The surface covered by this nanobody is a largely helical face of a bacterial RelE/ParE family toxin from a type II toxin-antitoxin system, where hydrophobic side chains lie among charged ones. All the structures and changes in binding described here come from computation, not measurement.

Target sequence: MNFGVRTTPEADAQVRAIDGWWRQHRTAAPALFFDELEAAFSLISHAPDLGHSYRRSPIAGTRRVLLPRTRYHVYYVPLDGVVVVLAVWYAKRGNGPPLRLL

Starting nanobody: EVQLVESGGGLVQPGGSLRLSCAASGFDLEEVFIIGWVRRAPGKGEELVARLMVGLGLTSYADSVKGRFTISADISKNTAYLQMNSLRVEDTAVYYCAKKDFRTDGGEPGKIYWGQGTLVTVSS

Here is the predicted structure of the unmutated complex.
């Protein structure tokens, strides 16, 4: 059973900015972020419970998965057969991302 | 029912251009995570040529076509495209449109749904 995957406007902007930056600054593996994001969306669609709970979120049920080589987290929440991606955020960035559904 | 129908293939000289279309029906292309183009040439395996994350606009290309091919989508027409420029004899293949499904309508994670293919022949 697969969940539909949607993104917030904030997550969309973050993804586009990261991909642009990655391609410009990591020219030895310019598609790596694309590839890891694709794998992560497949994972959260199929098995949304595999991500780790992220309790600092104002949104109950928020989880995150690590993109293993690029080191970004994908933050998401499962809601009624849909997974909403809230943010994509570099794992070493001090505070976590701002999270909201709207 | 989910359908992907390719068109726009044909015979073209080296250096020429073609635009392939992939008309989607039975689902909204806007809701698809990834649509892409795969080609199969005689004596070679399948090659993933181009991918587009439809809602996000991110693209990825095989090194063999980078700078020459462009994938795009027109949501209002429910159609994806592959613009192929500076064509070479090595680009001769059957080109398939494909989607990777993350919806609950019976797909497995990462399952690929295929069109029928359209033949591109690049010949001098």
């Amino acid at each position: 059973m697969n969940f539909g995957v949607r993104t917030t406007p904030e997550a969309d902007a973050q993804v586009r900015a990261i991909d642009g930056w990655w391609r410009q600054h990591r020219t030895a593996a310019p598609a790596l972020f694309f590839d890891e994001l694709e794998a992560a969306f497949s994972l959260i669609s199929h098995a949304p419970d595999l991500g780790h709970s992220y309790r600092r979120s104002p949104i109950a049920g928020t989880r995150r998965v690590l993109l293993p080589r690029t080191r970004y987290h994908v933050y998401y929440v499962p809601l009624d057969g849909v997974v909403v991606v809230l943010a994509v955020w570099y794992a070493k960035r001090g505070n976590g991302p701002p999270l909201r559904l709207l | 029912e989910v359908q992907l129908v390719e068109s726009g293939g044909g015979l073209v000289q080296p250096g020429g251009s073609l635009r392939l279309s992939c008309a989607a029906s039975g689902f909204d292309l806007e809701e698809v995570f990834i649509i892409g183009w795969v080609r199969r040439a005689p004596g070679k395996g399948e090659e993933l040529v181009a991918r587009l994350m439809v809602g996000l606009g991110l693209t990825s290309y095989a090194d063999s076509v980078k700078g020459r091919f462009t994938i795009s989508a027109d949501i209002s027409k429910n159609t994806a495209y592959l613009q192929m420029n500076s064509l070479r004899v090595e680009d001769t293949a059957v080109y398939y449109c494909a989607k990777k499904d993350f919806r609950t309508d019976g797909g497995e994670p990462g399952k690929i749904y295929w069109g029928q293919g359209t033949l591109v022949t690049v010949s001098s």

Residues are numbered sequentially along each chain, without an antibody numbering scheme. At the start, the binder's CDR2 loop lies across target Val15, Phe34 and Leu37, while CDR1 and CDR3 meet around target Phe41. Each design adds mutations to the best binder so far, the incumbent, and is compared with it.

The first design combines L56F, D101E and G106S. In CDR2, Leu56 rests against target Asp12 and Val15 and makes a backbone hydrogen bond to target Arg16; the other two sites, in CDR3, have no lasting contact. Computed binding goes down. Phe56 reaches target Thr7 and Phe41 as well but loses the hydrogen bond. The ring may be too bulky here, although its effect is not isolated.

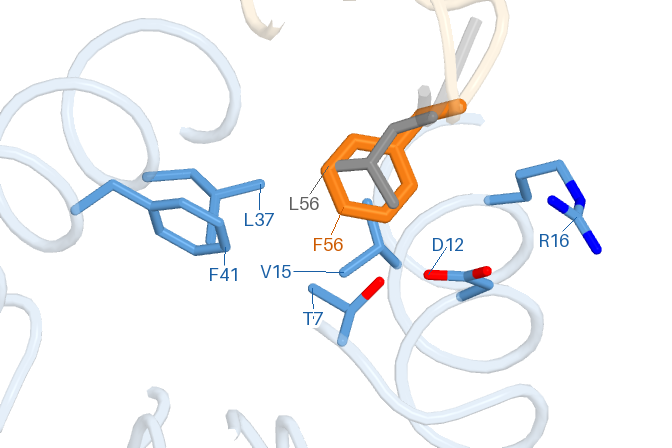
L56F beside target Asp12, Val15 and Phe41, with the old side chain gray, the new one orange and target residues blue. The close-ups each come from a single predicted structure, whose polar contacts are dashed; the text goes by what most predictions agree on, which may be fewer bonds.

Next come F33R, L58Y and P109H. The binder's Phe33, in CDR1, touches target Glu38 and Phe41; Leu58, in CDR2, sits among target Val15, Arg16, Asp19 and Phe34; and Pro109, in CDR3, meets target His46. The combination is predicted to be severely damaging. No reliable bound structure emerges, so crowding by the larger tyrosine is only one possible cause.

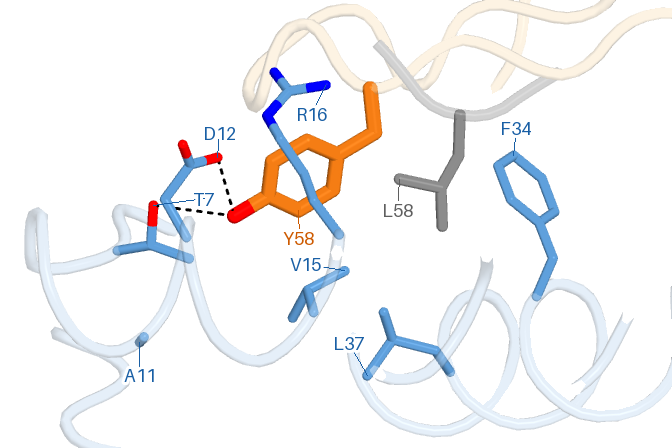
L58Y with target Val15, Arg16, Phe34 and Leu37.

Another design carries R51E, L56D and T104I. Arg51, in CDR2, lies against target Phe34 and forms salt bridges with target Asp35 and Glu38. Leu56 adjoins target Asp12, and Thr104 in CDR3 grazes target Asn2. Predicted affinity is far lower, and the binder's placement is uncertain. Charge repulsion is a reasonable inference, since both new carboxylates would face acidic residues.

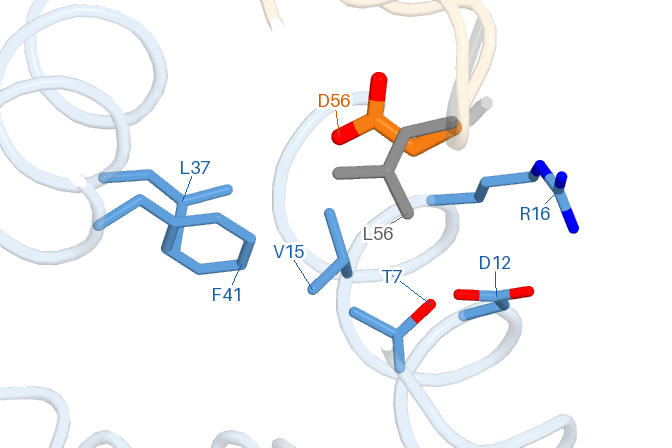
L56D, overlaid on the earlier complex, near target Asp12, Val15 and Arg16.

I34Y, T104N and G107A alter Ile34 in CDR1, which leans on target Glu38, and two CDR3 residues that brush target Asn2. This design is predicted to bind much more weakly. Tyr34 adds a hydrogen bond to target Glu38, while binder Leu58 loses touch with target Arg16. These modest shifts do not explain so large a loss.

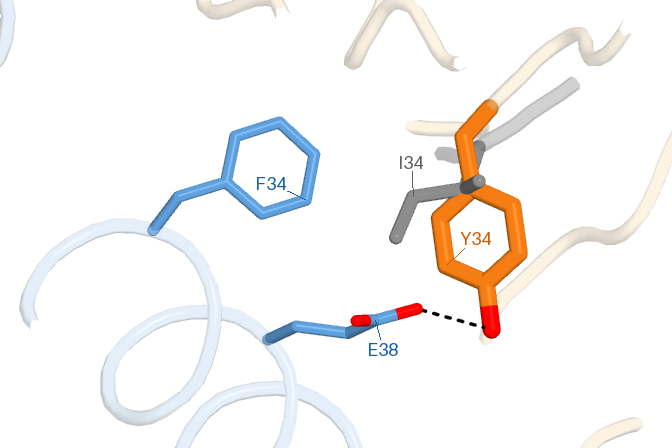
I34Y beside target Phe34 and Glu38.

R51Y, K100N and D101S replace the arginine paired with target Asp35 and Glu38, a CDR3 lysine that skims Glu38, and an aspartate with no regular partner. Computed binding goes down sharply, and the complex cannot be modelled with confidence. Tyrosine cannot form salt bridges, so removing positive charge opposite the acidic patch is a likely contributor.

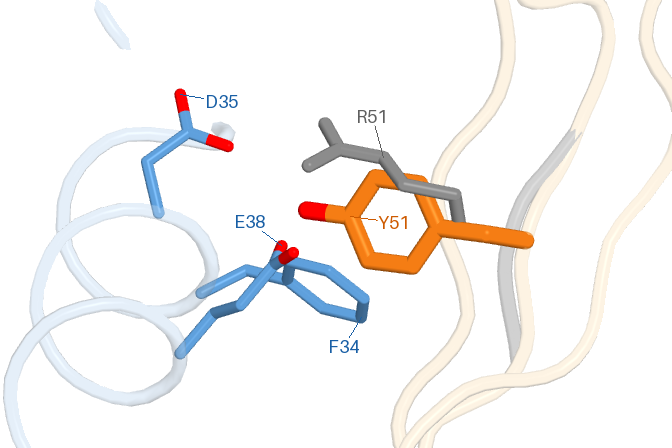
R51Y, overlaid on the earlier complex, with target Phe34, Asp35 and Glu38.

F33P, G55L and T59V are tried together. Binder Phe33 covers target Glu38 and Phe41, while the backbones of Gly55 and Thr59 in CDR2 hydrogen-bond to target Arg16 and Arg23, respectively. The set is predicted to diminish binding greatly. Val59 keeps its bond, but Pro33 holds no contact and Leu55 only grazes target Val5. Lost contacts and proline's constraint on CDR1 may both matter.

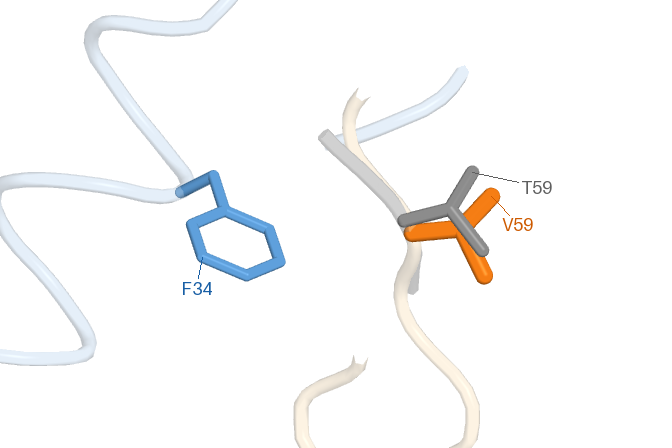
T59V with target Phe34.

G55K changes only that glycine, whose contact is the backbone bond to target Arg16. It is predicted to boost binding, and this design becomes the incumbent. Lys55 keeps the bond, forms a salt bridge with target Asp12, and hydrogen-bonds to both the backbone and side chain of target Thr7. Binder Leu58 also gains contact with target Phe33. Here the credit belongs to one mutation, probably because its long, positive side chain reaches polar groups that glycine cannot.

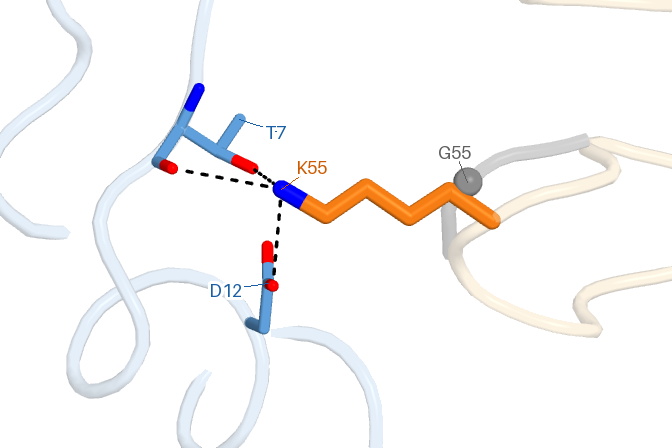
G55K beside target Thr7 and Asp12.

On this background come L56N, T59Q and T104S. Leu56 contacts target Asp12, Val15 and Arg16, Thr59 bonds through its backbone to target Arg23, and Thr104 lightly touches target Asn2, Gly4 and Gly81. Predicted affinity is higher, and all three are carried forward. Asn56 stays against target Asp12 and Val15 without the Arg16 bond, Gln59 keeps the Arg23 bond, and Ser104 grazes target Asn2.

The larger change is in CDR1. Binder Phe33 leaves target Glu38 and Phe41, while binder Glu30 forms a salt bridge with target Arg6, Glu31 meets target Gly4, and Val32 pairs backbone to backbone with target Val5. This engagement of a target strand may explain the gain, though no single mutation can be credited.

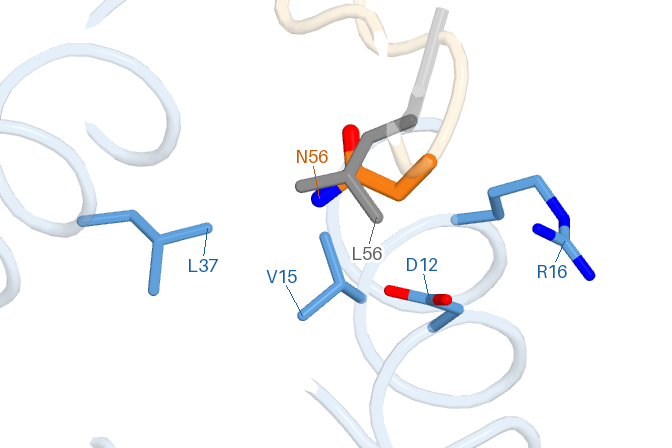
L56N among target Asp12, Val15, Arg16 and Leu37.

D101E, D105S and G107P all fall at CDR3 positions without persistent target contacts. The design is predicted to bind far more weakly. Of the new residues, only Glu101 even brushes the target, at Asn2, yet CDR1 loses its new contacts with the target strand. Replacing flexible glycine with proline may reshape CDR3 and disturb the neighbouring loop.

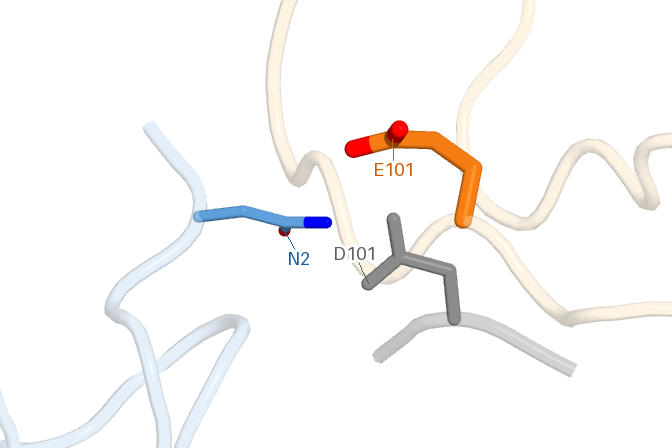
D101E with target Asn2.

The next design has R51T, F102Y and S104T. Arg51 pairs with the target's acidic patch, and Ser104 skims target Asn2. Phe102, in CDR3, lies against target Glu38, Phe41 and Ser42, with a backbone hydrogen bond to target Ser45. Computed binding goes down steeply, leaving no dependable model of the complex. Loss of the arginine's salt bridges is a plausible cause, though the added tyrosine hydroxyl could also fit poorly.

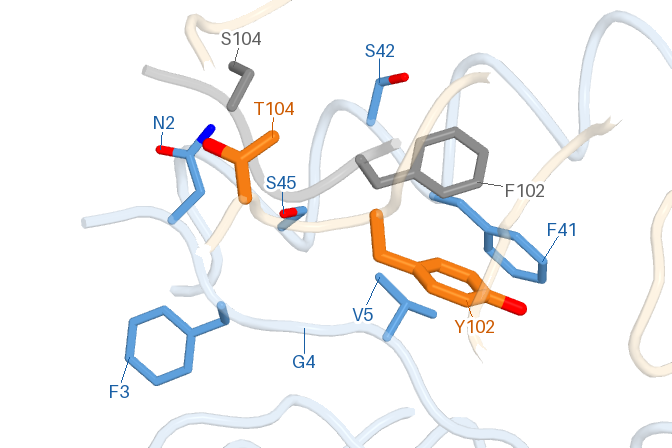
F102Y and S104T, overlaid on the earlier complex, near target Asn2, Phe41, Ser42 and Ser45.

V32M, L58D and E108S touch all three loops. Val32 lies along target Val5, Arg6 and Thr7 and against Phe41; Leu58 nestles among target Val15, Arg16, Asp19, Phe33 and Phe34; Glu108 has no stable partner. The mutations are predicted to be highly damaging, and the binding geometry is unresolved. Aspartate at 58 would put a charge in a largely hydrophobic site beside target Asp19, which is probably costly.

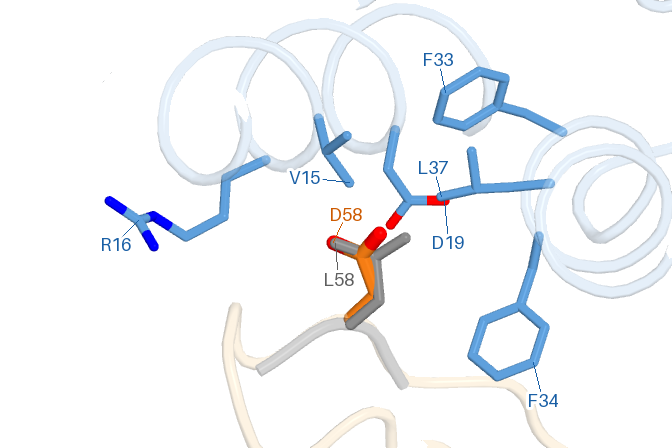
L58D, overlaid on the earlier complex, among target Val15, Asp19, Phe33 and Phe34.

F102S, R103Y and S104T change consecutive CDR3 residues. Phe102 covers the target helix around Phe41, Arg103 rests on target Asn2, and Ser104 just reaches that same residue. Predicted affinity is much lower. There is no trustworthy structure to inspect, but serine is presumably too small to replace the packing of a phenyl ring.

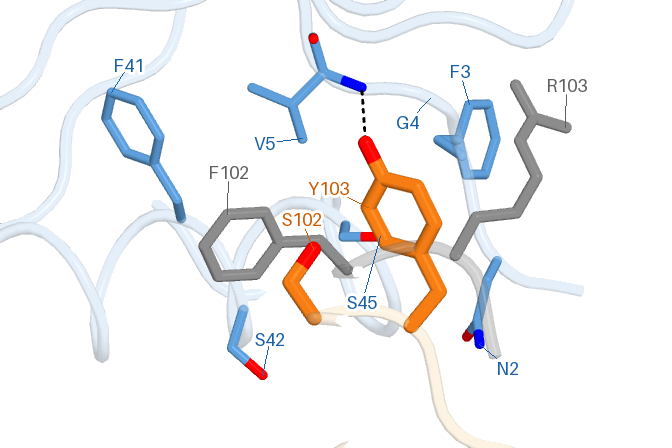
R103Y and F102S with target Asn2, Val5, Phe41 and Ser42.

L29S, in CDR1, is combined with D101E and D105S. None of the original residues has a sustained target contact. The set is predicted to be advantageous and gives the new incumbent. The replacements also stay clear of the target, so direct contacts do not explain the gain. Elsewhere, binder Leu58, Gln59 and Arg103 settle against target Leu37, Arg23 and Gly4, respectively, while binder Glu31, Val32 and Met53 lose some packing. Because D101E and D105S also accompanied G107P, the proline now looks the likelier cause of that earlier loss.

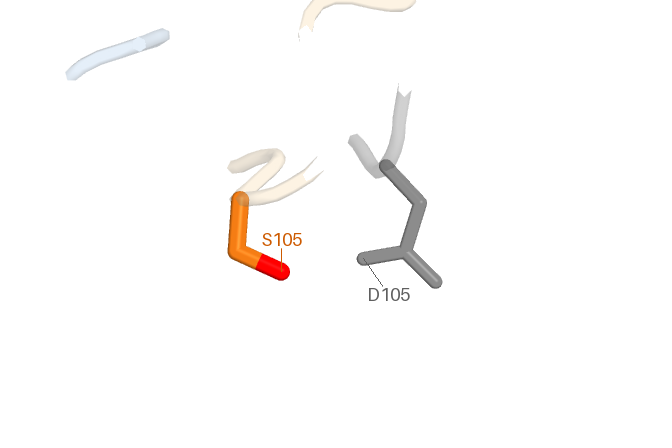
D105S in the superimposed binders, with no target residue close enough to draw.

E31K, R51K and S104I follow. Glu31 lightly contacts the target strand around Arg6, Arg51 bridges to target Asp35 and Glu38, and Ser104 now shares a backbone hydrogen bond with target Asn2. The mutations are predicted to diminish binding. Lys51 and Ile104 preserve their predecessors' contacts, but binder Arg103 loses a hydrogen bond to the backbone of target Gly81. That loss, repulsion between Lys31 and target Arg6, or lysine's shorter reach at 51 could be responsible.

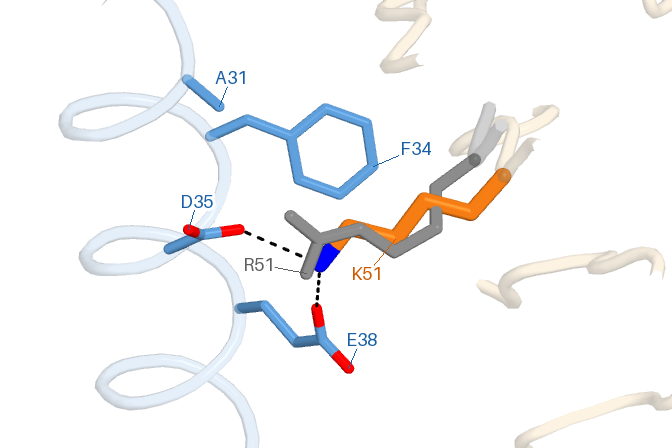
R51K beside target Phe34, Asp35 and Glu38.

N56G, R103L and S104R replace an asparagine lying on target Asp12 and Val15, an arginine contacting target Gly4 and Gly81, and the serine bonded to target Asn2. Computed binding goes down. Gly56 and Leu103 make only glancing contacts, and Arg104 touches target Asn2 without the backbone bond. Binder Lys55 also loses its links to target Thr7 and Asp12, perhaps because an adjacent glycine loosens CDR2.

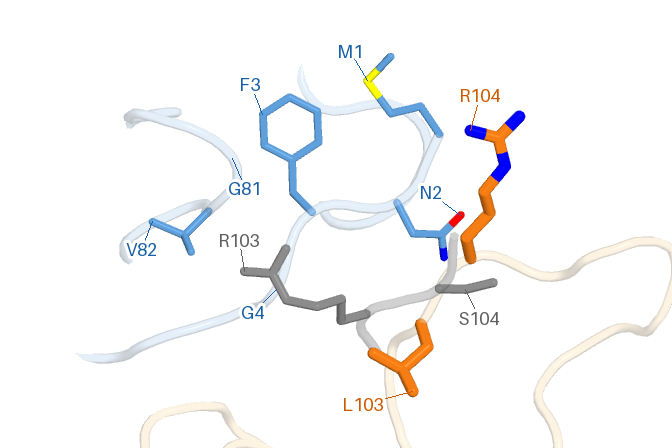
R103L and S104R near target Asn2, Gly4 and Gly81.

Another combination is I34P, F102L and E108L. Ile34 touches target Phe34 and Glu38, Phe102 spans target Val5, Glu38, Phe41, Ser42 and Ser45, and the Glu108 backbone now bonds to target Asn2. The design is predicted to bind much more weakly. Pro34 loses target Phe34, Leu102 loses target Glu38 and Ser45, and Leu108 disengages. Several losses probably add up, possibly with distortion from the proline.

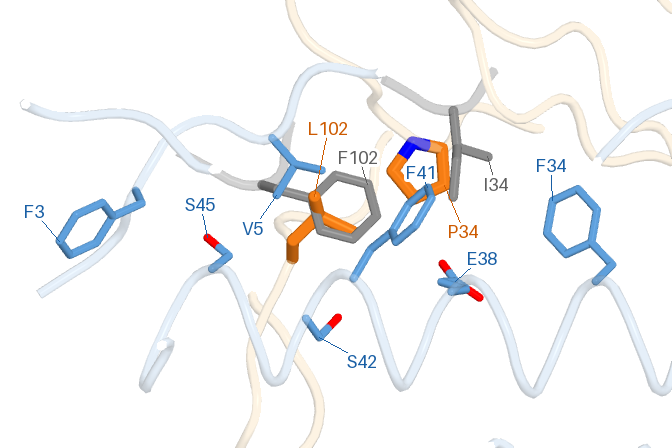
F102L and I34P with target Val5, Phe34, Glu38 and Phe41.

R51I, K55Y and G110Y replace the arginine facing target Asp35 and Glu38, the lysine bonded to target Thr7 and Asp12, and a CDR3 glycine that grazes target Asn2. Predicted affinity is far lower, and no convincing bound arrangement is found. Neither CDR2 replacement can form a salt bridge, which probably accounts for much of the loss.

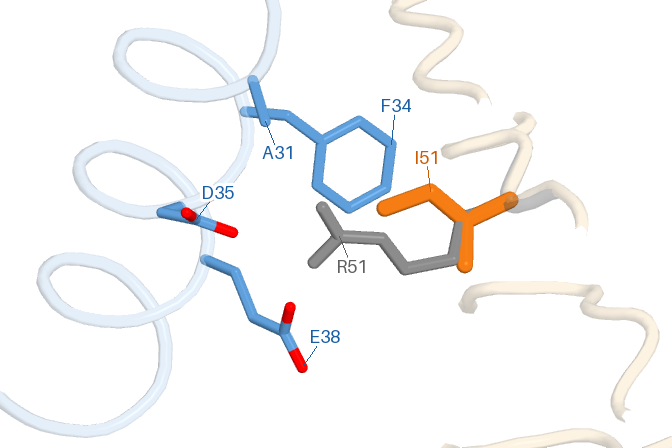
R51I, overlaid on the earlier complex, near target Phe34, Asp35 and Glu38.

The best design overall carries L29S, G55K, L56N, T59Q, D101E, T104S and D105S. It is predicted to bind much more tightly than the starting nanobody, and its interface is modelled with confidence.

Final sequence: EVQLVESGGGLVQPGGSLRLSCAASGFDSEEVFIIGWVRRAPGKGEELVARLMVKNGLQSYADSVKGRFTISADISKNTAYLQMNSLRVEDTAVYYCAKKEFRSSGGEPGKIYWGQGTLVTVSS

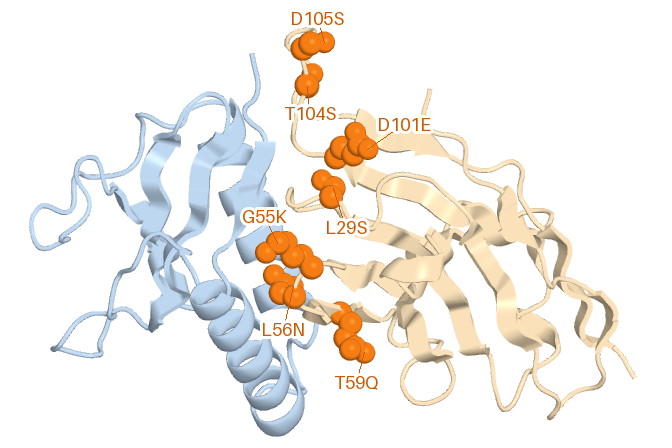
The whole final complex, with the target pale blue, the binder pale orange and the mutated side chains as orange spheres.

Against this target, the predictions favor positive side chains opposite the acidic residues: binder Arg51 at target Asp35 and Glu38, supported by binder Lys100, and Lys55 at target Asp12 and Thr7. They also favor hydrophobic cover for the helices, with binder Leu58 among target Val15, Phe34 and Leu37, Ile34 on target Phe34, and Met53 and Phe102 around target Phe41. At the edges, the preferred binder has a compact Asn56, backbone pairing from Val32 to target Val5 and from Ser104 to target Asn2, and Arg103 reaching target Gly81.

Only Lys55 was tested alone, so the other preferences are inferred from contacts and combined mutations. With that caution, the predictions argue against removing the positive charge at binder position 51, placing acids at 56 or 58, replacing Phe102, or introducing proline at 33, 34 or 107.